Substitutions in a minibinder against RsfS

The target was the bacterial ribosomal silencing factor RsfS.

Target sequence: MTPKKLARTAGNLALEKNGFDVFLLDIRKLSDMANYFVICSGSVDIHIKAIADNIIEGLKKKDVRAWHIEGYKNLQWVLLDYVSVVVHIFQPQIRSYYSLEKLWGDAPLEKLG

Starting binder sequence: MMSRKERIEERIKRIFEIADYAKEIEDGPPRATEMLYKMLMKQLSPEEREEFKPELEELLEAVEELMKR

Modelled complex:
Amino acid sequence: MTPKKLARTAGNLALEKNGFDVFLLDIRKLSDMANYFVICSGSVDIHIKAIADNIIEGLKKKDVRAWHIEGYKNLQWVLLDYVSVVVHIFQPQIRSYYSLEKLWGDAPLEKLG
Amino acid sequence: MMSRKERIEERIKRIFEIADYAKEIEDGPPRATEMLYKMLMKQLSPEEREEFKPELEELLEAVEELMKR
């Protein structure tokens, strides 16, 4: 699976569980390892868990496994590291505060949906 | 429109704030901080790395401390 197809698959899996404001940020010019960030929101901790679990399970069915997972215990900012693609699942307040897509606003940004 | 220098300053500040979040939350994502630091460093010219050297060294120390946990 190509990095772009992986990013789109992860974004669509987030949408399946009502993840919102799902964006793909092309970081190929900014990173030597990762090609894309997938950035999305869940409303509360149980919603973020449902989004994260659907991505993890959906990609596992395609024989793609996360290298590293962070933030899964507190569910405020969950990071799923698939090496070429890094998925960020935020509560809305935390997403708005850190604004990763705005911080790197000169990188190509695409809304999935 | 922000200047290049202003964008660098804002990225440094924001990565510090993300590092503080990762430290304060206990299960915050230290790899987010490391990734953003490496992305910043890849963009900087040698002249810009020298201009912001004290801030970048302090940020690297924060990143390394998080990654040891």

Every structure here was computed, and every binding outcome was inferred from those models rather than measured.

Computed for p.Pro30Gly: much tighter binding than the starting design. At the start of the binder's second helix, proline had rested against target Glu70, whereas glycine formed a backbone hydrogen bond to it. Glycine has the amide hydrogen that proline lacks, which probably suited the nearby carboxylate. The preceding binder loop also gained contacts with target Glu70, Lys73 and Gln76. This variant became the incumbent.

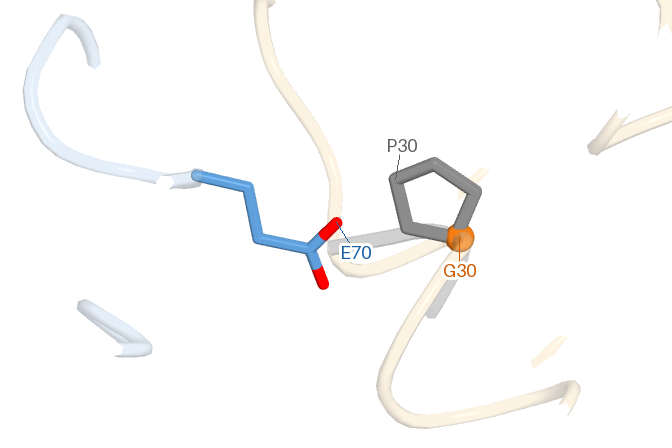
The p.Pro30Gly site beside target Glu70, with the old residue gray, the new one orange and the target blue. These views use one predicted model apiece and draw its polar contacts as dashes; the description keeps to bonds found in a majority of the models.

Predicted affinity for p.Tyr21His showed a steep decline from the incumbent. In the binder's first helix, Tyr21 had lain against target Trp77 and Tyr98 and hydrogen-bonded to Gln76. Histidine touched and hydrogen-bonded to Tyr98 but lost the other partners, suggesting that its smaller, more polar ring could not span this aromatic patch.

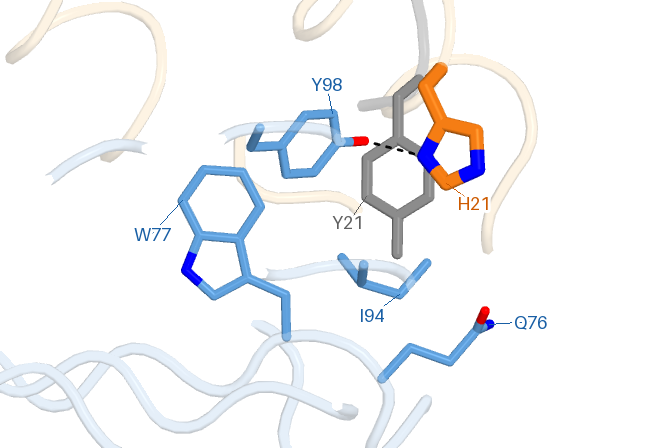
The p.Tyr21His site with target Gln76, Trp77, Ile94 and Tyr98.

The binder bearing p.Arg14Tyr + p.Arg31Gln + p.Leu40Tyr was predicted to engage the target far less tightly than the incumbent did. Binder Arg14 had contacted target Tyr97, Tyr98 and Leu103, binder Arg31 had formed a salt bridge with target Asp81, and binder Leu40 had only grazed target Trp104. The variant could not be placed reliably on the target, so there were no new contacts to interpret.

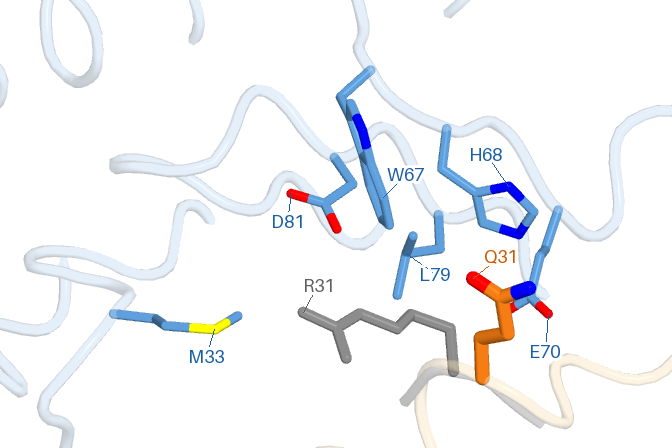
The p.Arg31Gln site with target Trp67, His68, Glu70 and Asp81.

The bottom line on p.Asp27Thr + p.Ala32Gly + p.Leu40Gln was much poorer predicted binding. In the binder's loop, Asp27 had hydrogen-bonded along the target loop from Gly71 to Asn74, whereas threonine bonded only to Asn74. Binder Gly32 lost alanine's contact with target Trp77, and binder position 40 stayed peripheral. The lost loop bonds were a plausible cause, though the substitutions were not separated.

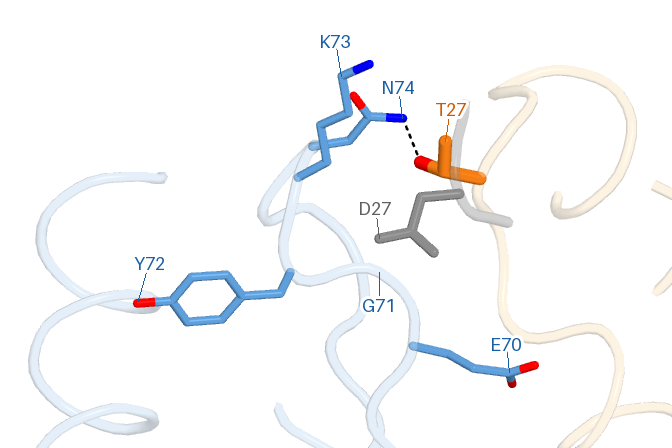
The p.Asp27Thr site with target Glu70 through Asn74.

Judged against the incumbent, the p.Tyr21Phe variant's modelled hold was neither appreciably firmer nor looser. Phenylalanine gave up the hydrogen bond to target Gln76, kept Trp77 and Tyr98, and reached Ile94. The six-membered ring thus seemed to matter more than the hydroxyl. The incumbent stayed unchanged.

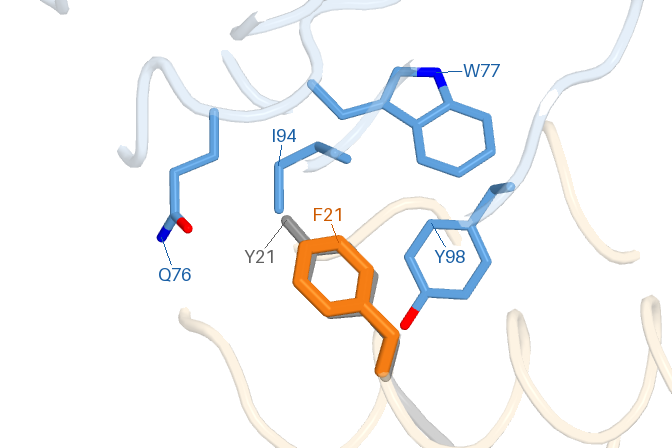
The p.Tyr21Phe site with target Gln76, Trp77, Ile94 and Tyr98.

For the p.Asp27Asn variant, predicted affinity declined sharply. Although similar in size to aspartate, asparagine retained only the backbone-to-backbone hydrogen bond with target Gly71. The target loop probably favored a carboxylate, which can accept hydrogen bonds from several backbone amides and complement the charge of Lys73.

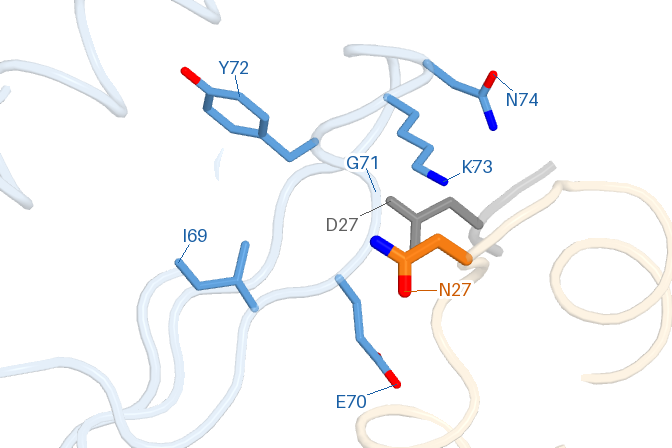
The p.Asp27Asn site with target Ile69 through Asn74.

Computed for p.Arg14Met + p.Ile18Leu + p.Met35Phe: weaker binding than the incumbent. Binder Met14 lost arginine's hydrogen bond to the backbone of target Tyr97, while binder Leu18 kept isoleucine's partners. Binder Phe35 touched target Ala34 and Phe37 as well as Val86. Elsewhere, binder Tyr21 parted from target Trp77 and binder Met39 from target Ile27, so the new side chains may together have disturbed the fit.

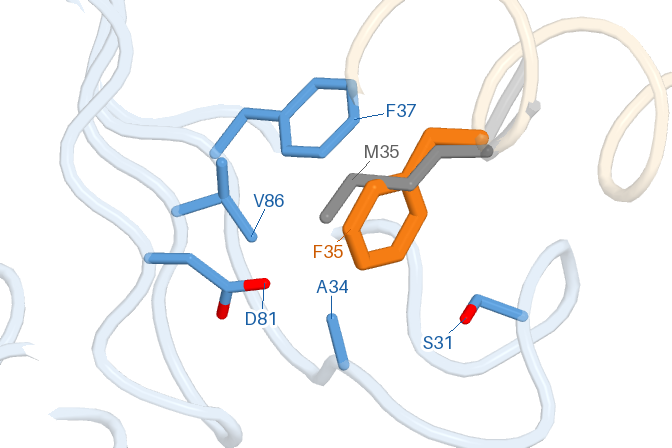
The p.Met35Phe site with target Ala34, Phe37 and Val86.

Predicted affinity for p.Glu17Pro + p.Gly30Glu + p.Arg31Gln fell far below the incumbent's. Binder Pro17 made closer contact with target Tyr97 and Tyr98, but proline may have strained the first helix. Binder Glu30 kept the backbone bond to target Glu70 while bringing a like charge near it, and binder Gln31 lost the salt bridge to target Asp81. Any of these could have contributed.

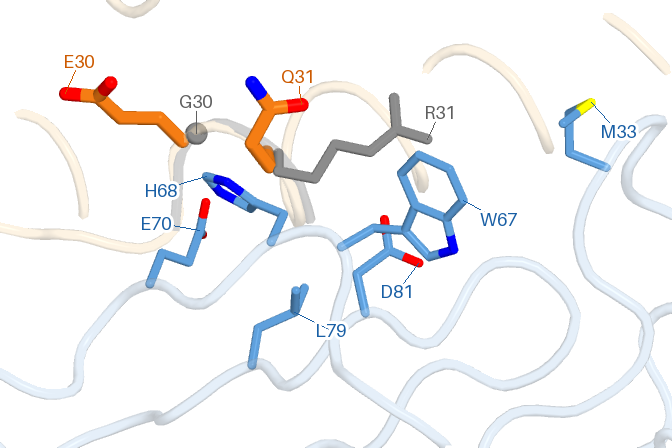
The p.Gly30Glu + p.Arg31Gln sites with target His68, Glu70 and Asp81.

The binder bearing p.Pro29Asn was predicted to engage the target less tightly than the incumbent did. This loop proline had leaned on target Trp77, whereas asparagine hydrogen-bonded to target His68 and Glu70. The new polar contacts apparently did not make up for proline's nonpolar ring or its restraint on the loop.

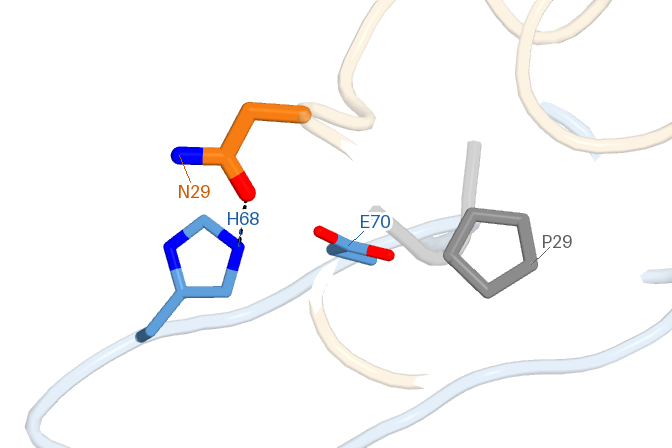
The p.Pro29Asn site with target His68 and Glu70, with the old binder superimposed on the new pose.

The bottom line on p.Asp27Pro was much poorer predicted binding. Proline touched target Lys73 but made none of aspartate's hydrogen bonds to that loop. Having neither a carboxylate nor an amide hydrogen, it presumably could replace neither the side-chain nor the backbone role of binder Asp27.

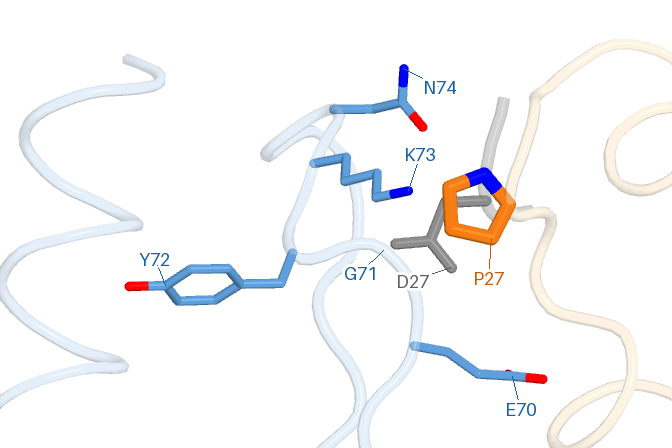
The p.Asp27Pro site with target Glu70 through Asn74.

Judged against the incumbent, the modelled hold of p.Tyr21Phe + p.Arg31Ser + p.Leu36Thr was firmer. Binder Phe21 again reached target Ile94. Binder Ser31 gave up target Trp67, His68 and the Asp81 salt bridge, but added a side-chain hydrogen bond to Glu70 and contact with Leu79. Further along the second helix, binder Thr36 kept target Trp104 and exchanged Leu100 for Leu103. Since p.Tyr21Phe alone had been neutral, the gain probably involved one or both of the other substitutions. All three were carried forward in the new incumbent.

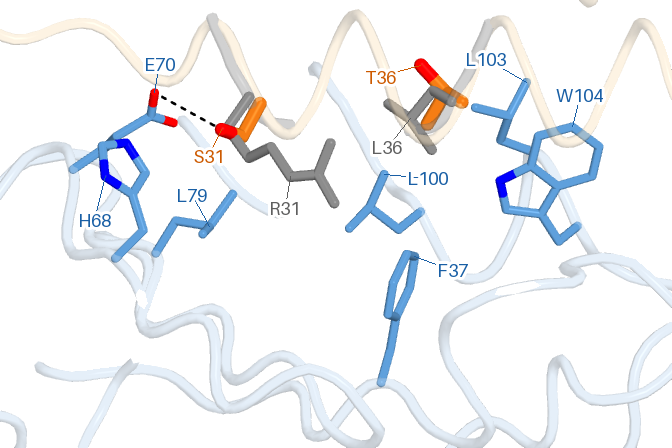
The p.Arg31Ser + p.Leu36Thr sites with target Glu70, Leu79, Leu100, Leu103 and Trp104.

For the p.Ile25Arg variant, predicted affinity held roughly steady. In the binder's loop, arginine stayed against target Asn74 and replaced packing with a hydrogen bond at target Gln76. Binder Glu26 and Asp27 lost their backbone bonds to target Asn74, perhaps offsetting that gain. The substitution was not kept.

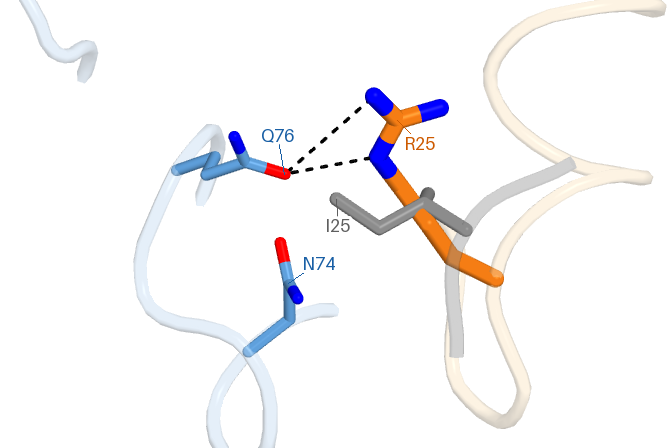
The p.Ile25Arg site with target Asn74 and Gln76.

Computed for p.Gln43Asn: weaker binding than the incumbent. Both side chains touched target Leu30 from late in the binder's second helix, so the local contacts did not explain the decline. The binder's loop lost backbone bonds to target Asn74, but it had also done so in the neutral p.Ile25Arg variant.

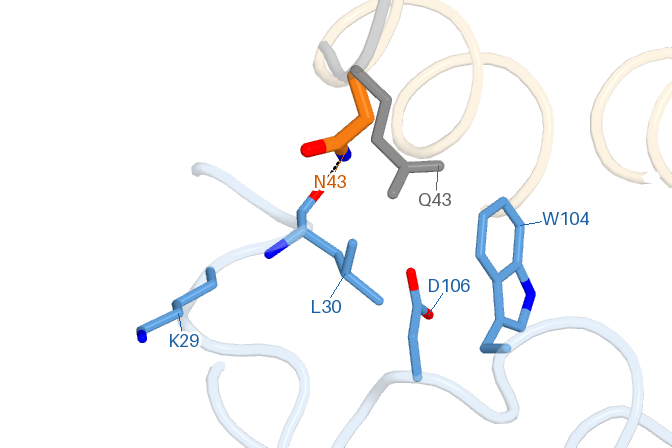
The p.Gln43Asn site with target Lys29, Leu30, Trp104 and Asp106.

Predicted affinity for p.Pro29Gln showed a large decline from the incumbent. Glutamine kept contact with target Trp77, hydrogen-bonded to its backbone and reached Leu79, but binder Phe21 lost target Ile94 and the binder's loop lost contacts with target Asn74 and Gln76. As with asparagine, added contacts did not help, suggesting that proline served to shape the loop.

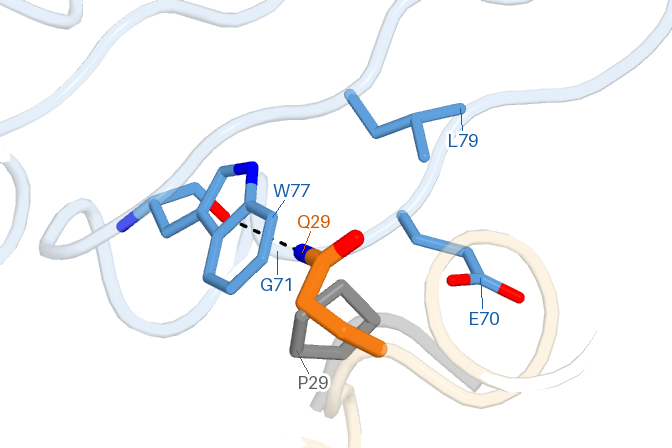
The p.Pro29Gln site with target Glu70, Gly71, Trp77 and Leu79.

The binder bearing p.Glu10Tyr was predicted to engage the target about as tightly as the incumbent did. This first-helix glutamate had made no consistent contact, and tyrosine reached target Leu103. Extra packing at the edge of the interface apparently added little, and the incumbent stood.

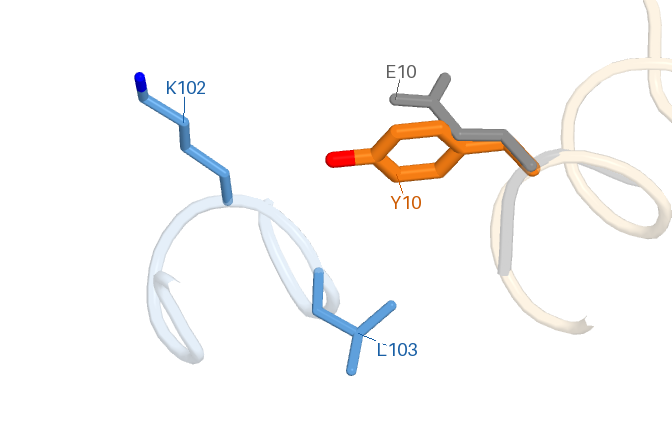
The p.Glu10Tyr site with target Lys102 and Leu103.

For the p.Arg11Val variant, predicted affinity declined steeply. From the binder's first helix, valine still touched target Leu103 and Trp104, but it lost arginine's salt bridge to Asp106 and hydrogen bond to the Leu103 backbone. Arginine's reach and polar tip therefore seemed to supply what packing alone could not.

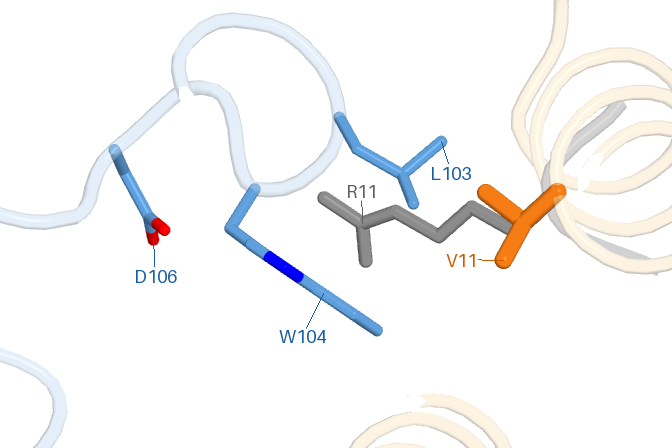
The p.Arg11Val site with target Leu103, Trp104 and Asp106.

The best design overall carried p.Tyr21Phe + p.Pro30Gly + p.Arg31Ser + p.Leu36Thr. It was predicted to bind far better than the starting design, and its interface was modelled with confidence.

Final binder sequence: MMSRKERIEERIKRIFEIADFAKEIEDGPGSATEMTYKMLMKQLSPEEREEFKPELEELLEAVEELMKR

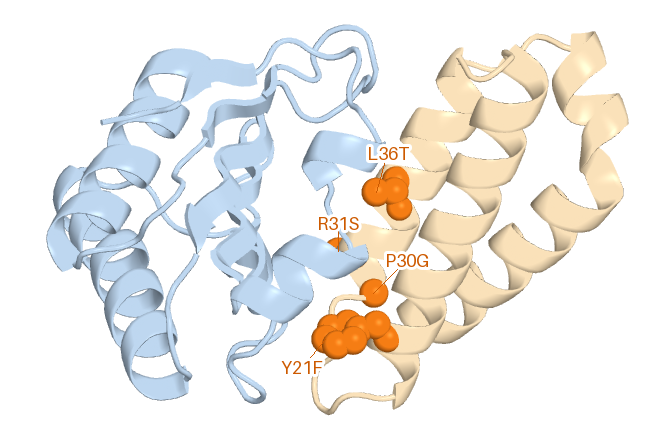
The final complex, with the target pale blue, the binder pale orange and the side chains that differ from the start as orange spheres.

The predictions favored a binder whose loop and second-helix start fitted target Glu70 through Asn74. In the binder, that meant aspartate at 27 to bond along the target backbone, proline at 29 beside target Trp77, and glycine at 30 to present its backbone to target Glu70. On the first helix, they favored arginine at 11 for target Asp106 and Leu103, and phenylalanine or tyrosine at 21 across target Trp77 and Tyr98. Small hydroxyl side chains at binder 31 and 36 were favored only as part of a combination. Binder Ile18, Ala32, Met35 and Met39 supplied nonpolar contacts, and binder Lys42 paired with target Asp32, though none was tested alone.

The predictions argued against replacing binder Arg11, Asp27 or Pro29, and against histidine at 21, proline at 30 or asparagine at 43. Even conservative substitutions could be costly, and new contacts alone did not ensure better predicted binding.